Side-chain swaps in a minibinder against the bacterial UPF0225 protein CMO55_23845

The starting design is a 79-residue, three-helix minibinder that rests its second and third helices, and the loop before them, against the bacterial UPF0225 protein CMO55_23845. All structures and all effects on binding are computed rather than measured.

Target sequence: MSEIVCPCQSGKTYSLCCQPFHLAKAKPETAEQLMRSRYSAFALRLVDFLVTTTHPNSRSPRLKRDLEASIDETTWIGLEILKTSGGGSGDKTGKVEFVAKYRFGKDPKVLELHEHSRFRRFKGNWLYLDGKG

Starting binder sequence: NKDIELFKRVFKEFQRTLRLLEEKEKRTGKKFANLGFLTQPREIEFKQLEKENASLEKLREFSESSIKYIKRLKEKLKE

Here is the predicted structure of the unmutated complex.
């Protein structure tokens, strides 16, 4: 498990990339690190991580239930970061544009999702705010 | 065919529900987090199944699962 390639496509192993964030042994220092860790959480179906890293301003009361009901419908198989704006270690806001590749249900066809995600610090921590396609 | 008509009705209701969620976001100033990851794969699948003239079985199965999915989305309108 710890020797697997990180789902986020950074080229690093999971244990050296997103796993420390998922185990709460480290905190993302940049919006991109958070974004990659959340993508890996979707791929690995780590619902609690997705809930706790969602900014309170956009966290619906049913978020955990909604994620649990849907997270198995997609198989996430690729990620490409297209652009980042802000989101550095000294910034308070950041944006990440990416393309994620996935399969839906049992269909072997590979599909793509394009999103512009916004990130904001909350009490010092990078959190996900929202996304647009 | 009943399966095709059901698929069309369900797709239309899905699109309507997404528009209502977007309108609620604009009205309240509060975004629904993860909405893209939760909804875009299903929206794209609707469009793909329509485009490829998918089998009646695929249309029925997807329509039935989508009815349950839309019910959950509509709960967000009440939040």
């Amino acid at each position: 498990m710890s020797e697997i390639v990180c789902p986020c496509q950074s080229g690093k192993t999971y244990s050296l990339c997103c796993q420390p964030f998922h185990l709460a042994k480290a905190k993302p220092e940049t919006a991109e690190q958070l974004m990659r860790s959340r993508y890996s959480a979707f791929a690995l179906r780590l619902v609690d991580f997705l809930v706790t890293t969602t900014h309170p301003n956009s966290r619906s009361p049913r978020l955990k239930r909604d994620l649990e009901a849907s997270i198995d419908e997609t198989t996430w198989i690729g990620l490409e970061i297209l652009k980042t704006s802000g989101g550095g270690s000294g910034d308070k806001t950041g944006k990440v544009e990416f393309v994620a590749k996935y399969r839906f249900g049992k269909d072997p066809k590979v599909l793509e999702l394009h999103e512009h995600s916004r990130f904001r610090r909350f009490k010092g921590n990078w959190l996900y705010l929202d996304g647009k396609g | 065919n009943k399966d095709i008509e059901l698929f069309k009705r369900v797709f239309k209701e899905f699109q309507r529900t997404l528009r209502l969620l977007e309108e609620k976001e604009k009205r309240t100033g509060k975004k629904f987090a993860n909405l893209g990851f939760l909804t875009q794969p299903r929206e794209i699948e609707f469009k793909q199944l329509e485009k490829e003239n998918a089998s009646l079985e695929k249309l029925r199965e997807f329509s039935e699962s989508s009815i349950k999915y839309i019910k959950r989305l509509k709960e967000k309108l009440k939040e």

On binder helix 2, Phe37, Leu38 and Pro41 cover a largely hydrophobic patch that includes target Phe42, Leu67, Trp76, Phe98 and Tyr102. Farther along, this helix passes the target loop carrying Asp107 and Lys109. The end of helix 3 forms salt bridges with target Arg62 and Asp66. This design is the first baseline, and every swap is made in the binder.

Following Glu45→Pro, the first trial, the complex is predicted to be far less stable. Glu45, in helix 2, lies against target Phe104 and near the like charge of target Asp107. Proline removes that charge, but the variant cannot be placed reliably on the target. A likely cause is that proline, lacking a backbone amide hydrogen, disrupts the middle of the helix. The baseline is unchanged.

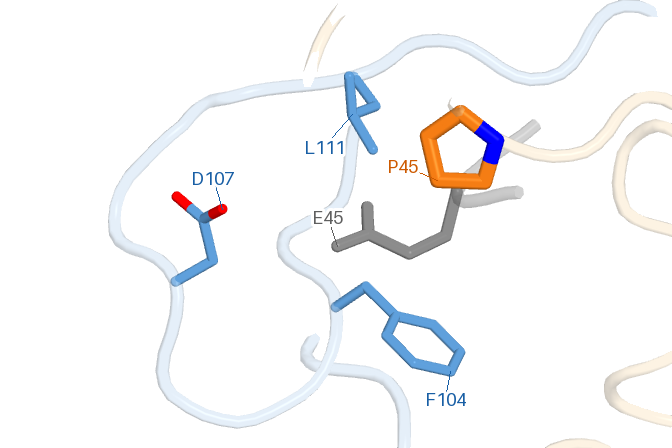
Glu45→Pro is laid onto the earlier design's pose, with the old side chain gray, the new one orange, and target Phe104, Asp107 and Leu111 blue. In every panel, a dashed line is a polar contact in that particular model; some don't hold up in repeat predictions, and the text doesn't count them.

For Glu79→Arg, predicted binding is lower. The binder's terminal glutamate touches target Pro61 and pairs with target Arg62. The arginine variant has no dependable bound arrangement, possibly because it brings two positive charges together. Glu79 stays.

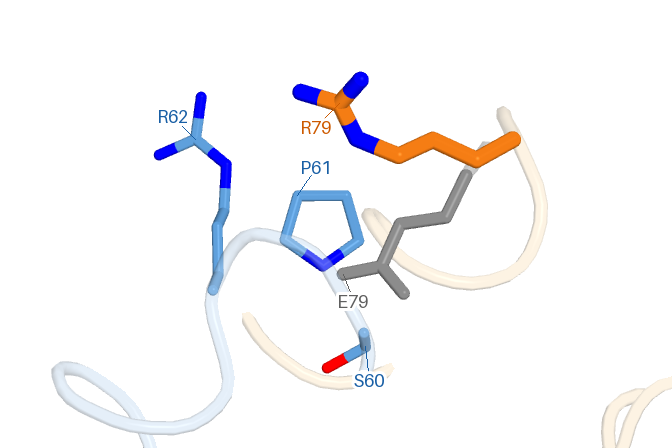
Glu79→Arg is shown with target Ser60, Pro61 and Arg62.

The next trial evaluates Arg72→Tyr, which is predicted to help binding. On helix 3, arginine rests against target Ala69, whereas tyrosine lies against target Asp66 and hydrogen-bonds to it. A ring tipped with a hydroxyl may suit this partly polar helix by offering both packing and a hydrogen bond. Elsewhere, binder Lys31 gains a salt bridge to target Asp130, and binder Phe37 reaches target Leu113. The variant becomes the baseline.

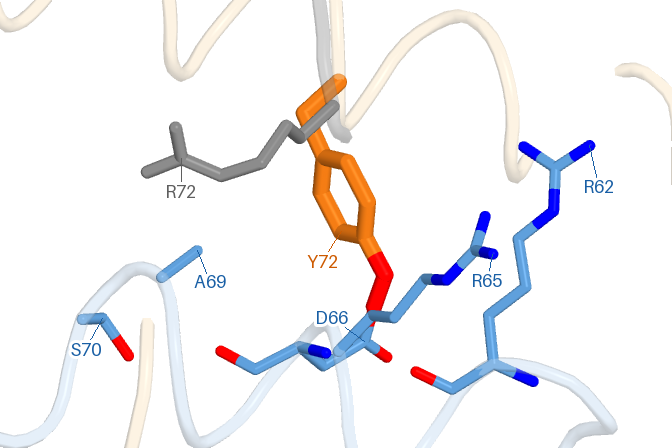
Arg72→Tyr is shown with target Arg65, Asp66 and Ala69.

Following Pro41→Ala, the modelled complex is far more stable. This helix 2 proline contacts target Thr74, Trp76, Tyr102, Phe104 and Leu113. Alanine keeps only the contacts with target Trp76 and Tyr102, including a backbone hydrogen bond to the latter. However, binder Leu35 now meets target Asp66 and Leu67, and binder Leu38 meets target Phe42, while the binder loop gives up some hydrogen bonding. A small, helix-favoring residue plausibly lets its neighbors seat better. Ala41 is carried forward.

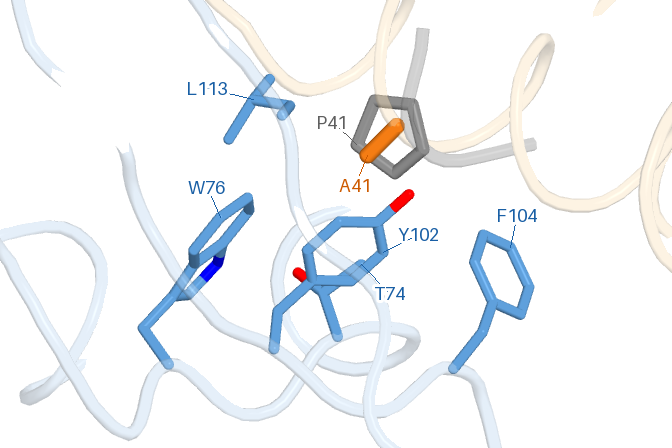
Pro41→Ala is shown among target Thr74, Trp76, Tyr102, Phe104 and Leu113.

For Lys58→Asn, computed binding is about steady. The lysine on helix 3 pairs with target Asp107 but also sits near target Lys109, while asparagine only grazes the aspartate. Losing an attraction and a repulsion together may leave little net effect. The baseline keeps Lys58.

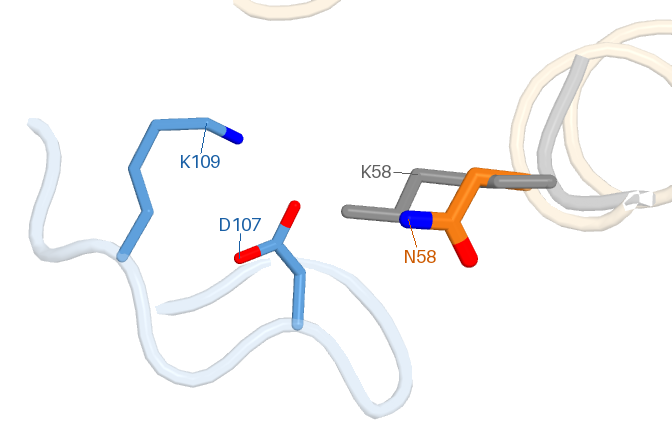
Lys58→Asn is shown with target Asp107 and Lys109.

Binding is next evaluated for Glu79→Asp, which is predicted neither to help nor to hurt. Aspartate maintains the contact with target Pro61, and both it and binder Glu75 form salt bridges to target Arg62 that the current baseline lacks. These bring no evident benefit, perhaps because ion pairs near a chain end are easily broken. The swap is not kept.

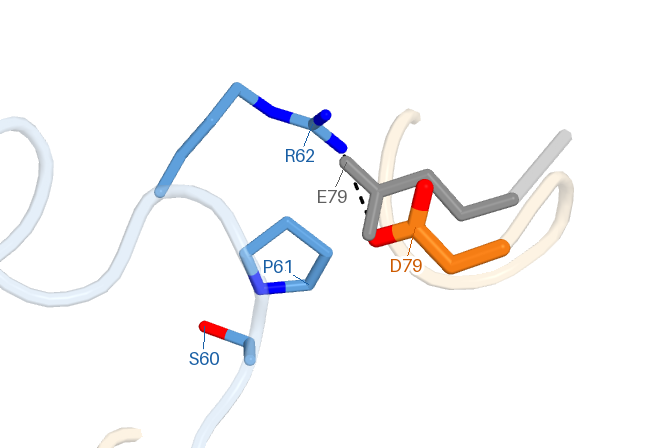
Glu79→Asp is shown beside target Ser60, Pro61 and Arg62.

Following Ile44→Phe + Gln48→Tyr + Lys58→Ser, the complex is expected to be far less stable. On helix 2, Ile44 lies against target Leu111 and Leu113, and Gln48 against target Lys109 and Leu111. Binder Lys58 pairs with target Asp107. The variant finds no well-defined position on the target. Two aromatic rings may crowd this surface, but the trial does not separate the swaps, and all are dropped.

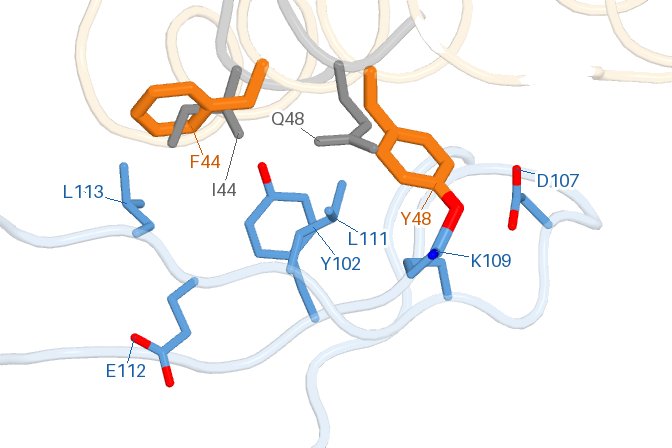
Ile44→Phe + Gln48→Tyr is shown with target Tyr102, Lys109, Leu111 and Leu113.

For Glu75→Tyr, predicted binding is lower. The glutamate on helix 3 forms a salt bridge with target Arg65. Tyrosine instead leans on target Arg62, and binder Tyr72 loses a contact it had with target Arg65. An acidic side chain seems the better partner for these arginines, and Glu75 remains.

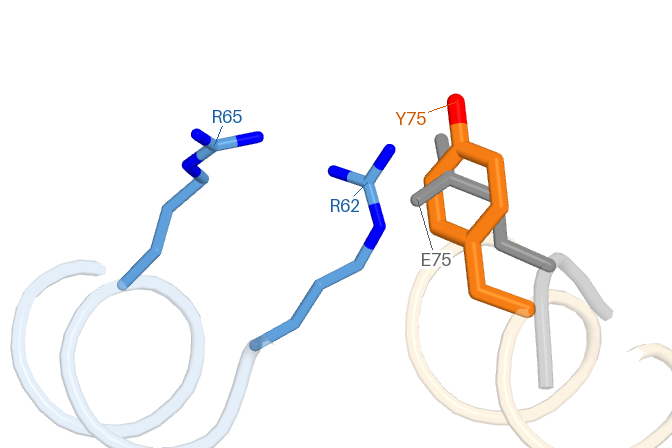
Glu75→Tyr is shown with target Arg62 and Arg65.

The next trial evaluates Gln40→Val, which is predicted to hurt binding greatly. Gln40, on helix 2, rests on target Leu113, and the valine variant yields no trustworthy placement. Valine is short, branched near the backbone and less suited to helices, so it may both lose reach and unsettle this segment. The baseline stands.

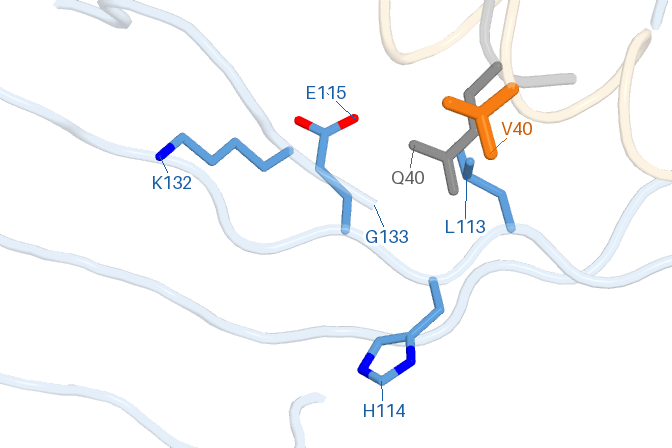
Gln40→Val is shown with target Leu113, Glu115, Lys132 and Gly133.

Following Asn34→Asp + Gly36→Ser + Glu45→Arg, the modelled complex is more stable. In the baseline, loop residue Asn34 and helix 2 residue Gly36 only skim the target. Aspartate now settles against target Ser58, Arg59 and Leu63 and hydrogen-bonds to both the backbone and side chain of target Ser60. Serine adds a hydrogen bond to target Tyr128. Arginine preserves the packing on target Phe104 and Leu111 and trades glutamate's salt bridge to target Lys109 for one to target Asp107, previously a like-charge neighbor. Each swap could contribute, but none is isolated. All three enter the baseline.

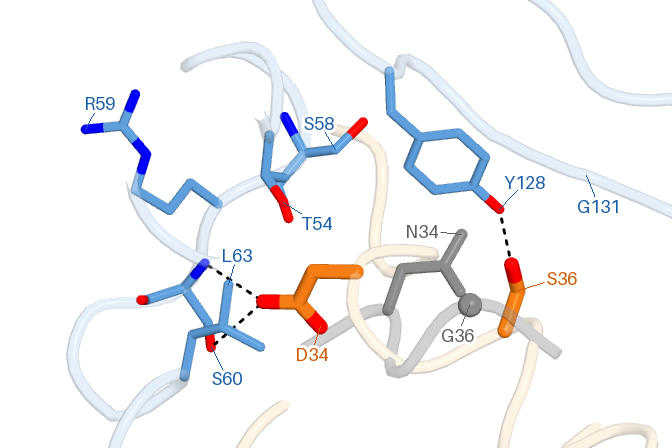
Asn34→Asp + Gly36→Ser is shown with target Ser58, Arg59, Ser60, Leu63 and Tyr128.

For Gln40→Tyr + Arg45→His + Lys76→Thr, computed binding is lower. Binder Gln40 by now hydrogen-bonds to target Glu115 and the backbone of target Gly133, and tyrosine makes neither bond. Histidine retains arginine's packing but loses the salt bridge to target Asp107. On helix 3, threonine gives up lysine's hydrogen bond to target Ser60 and salt bridge to target Asp66. These polar losses probably explain the decline, in unknown shares. None of the swaps is kept.

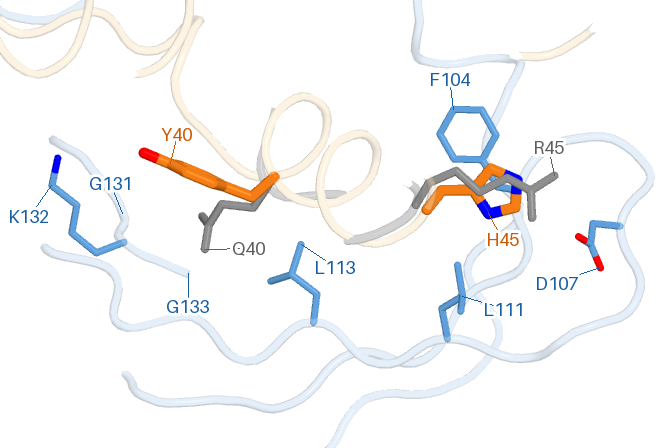
Gln40→Tyr + Arg45→His is shown with target Phe104, Asp107, Leu111, Leu113 and Lys132.

Binding is then evaluated for Ala41→Val + Arg45→Leu + Tyr69→His, which is predicted to hurt it severely. In the baseline, Ala41 fits against target Trp76 and Tyr102, Arg45 pairs with target Asp107, and Tyr69 on helix 3 touches target Ser70. No reliable complex emerges for the variant. Crowding by valine and loss of the arginine's charge are plausible causes, though histidine may also play a part. The baseline is retained.

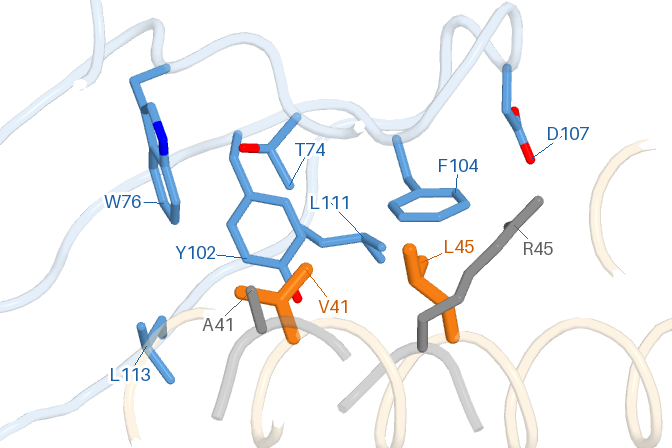
Ala41→Val + Arg45→Leu is shown with target Trp76, Tyr102, Phe104 and Asp107.

Following Glu79→Gln, the complex is predicted to be about equally stable. Glutamate rests on target Pro61, while glutamine just brushes it and target Ser60. With aspartate also tolerated and arginine unfavorable, the terminus appears not to need a negative charge, though it may disfavor a positive one. Glu79 stays.

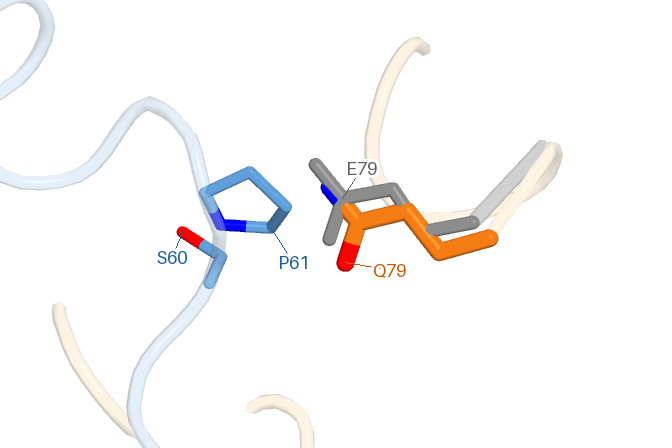
Glu79→Gln is shown beside target Ser60 and Pro61.

For Gln48→Glu, modelled binding is essentially steady. Both side chains lie against target Lys109 and Leu111, and glutamate adds a salt bridge to the lysine. The contacts do not explain why this brings no gain. The swap is set aside.

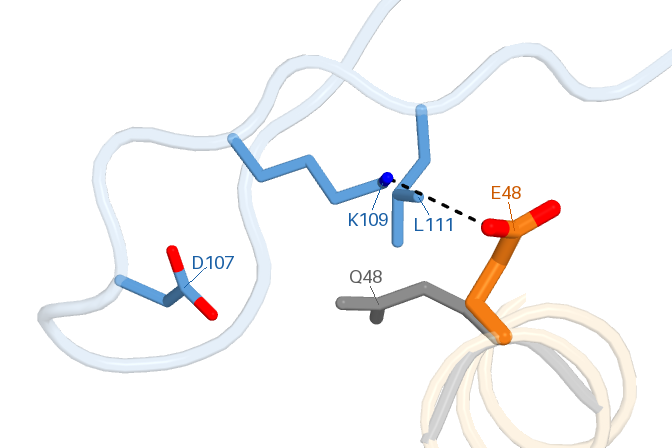
Gln48→Glu is shown with target Asp107, Lys109 and Leu111.

The next trial evaluates Lys47→Arg, which is expected neither to help nor to hurt binding. Neither side chain makes a lasting target contact from this helix 2 position, and the charge is preserved, which probably accounts for the result. Lys47 remains.

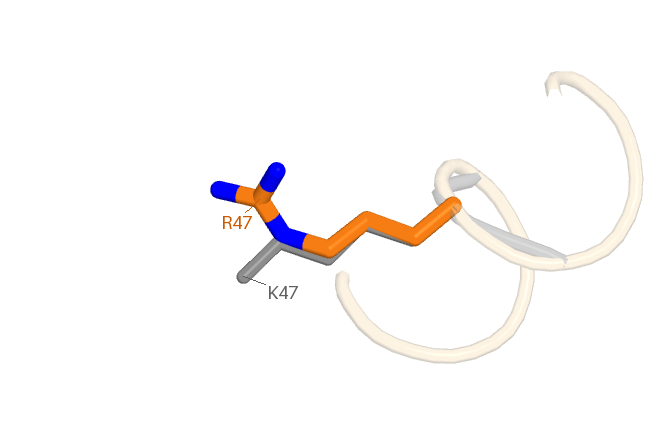
Lys47→Arg is shown with no target residue close enough to be drawn.

Following Ala41→Pro, the computed complex is less stable. The restored proline makes the same contacts as alanine with target Trp76 and Tyr102. Some packing is gained elsewhere, but binder Asp34 loses its contacts with target Ser58 and Arg59 and its bond to the backbone of target Ser60. This again suggests that position 41 influences how nearby binder residues sit. Ala41 is kept.

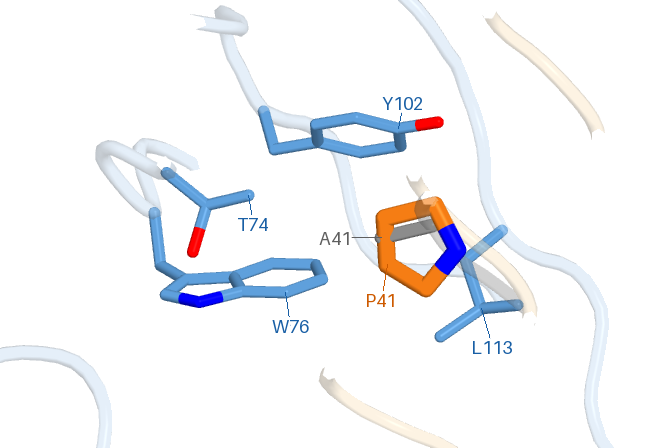
Ala41→Pro is shown among target Thr74, Trp76, Tyr102 and Leu113.

The best design overall carries Asn34→Asp + Gly36→Ser + Pro41→Ala + Glu45→Arg + Arg72→Tyr. It is predicted to bind far better than the starting design, and its interface is modelled with confidence.

Final binder sequence: NKDIELFKRVFKEFQRTLRLLEEKEKRTGKKFADLSFLTQAREIRFKQLEKENASLEKLREFSESSIKYIKYLKEKLKE

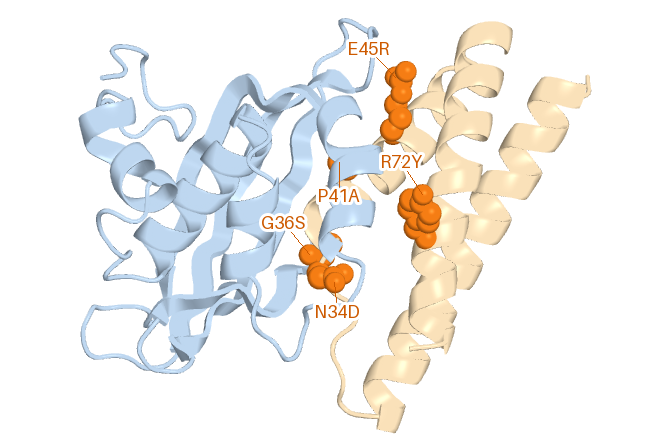
The final complex is shown with the target pale blue, the binder pale orange, and side chains that differ from the start as orange spheres.

Against this target, the predictions favor a hydrophobic center on binder helix 2. Phe37 and Leu38 cover the aromatic patch around target Phe42, with binder Leu35 and Ile44 on either side, although their roles rest mainly on modelled contacts. Single swaps give the clearest support to a small alanine at binder position 41, against target Trp76 and Tyr102, and a tyrosine at binder position 72, beside target Asp66.

Around that center, the predictions favor matched polar side chains: glutamine at binder position 40, reaching target Glu115, and glutamate at 75, facing target Arg62 and Arg65. Combined swaps lend less direct support to hydrogen-bonding aspartate and serine at binder positions 34 and 36, arginine at 45 for target Asp107, and lysine at 76 for target Asp66. Extra salt bridges from binder positions 48 and 79 bring no predicted gain. The predictions disfavor proline at 41 or 45, valine at 40, tyrosine at 75 and arginine at 79, and, more tentatively, valine at 41 and paired aromatic rings at 44 and 48.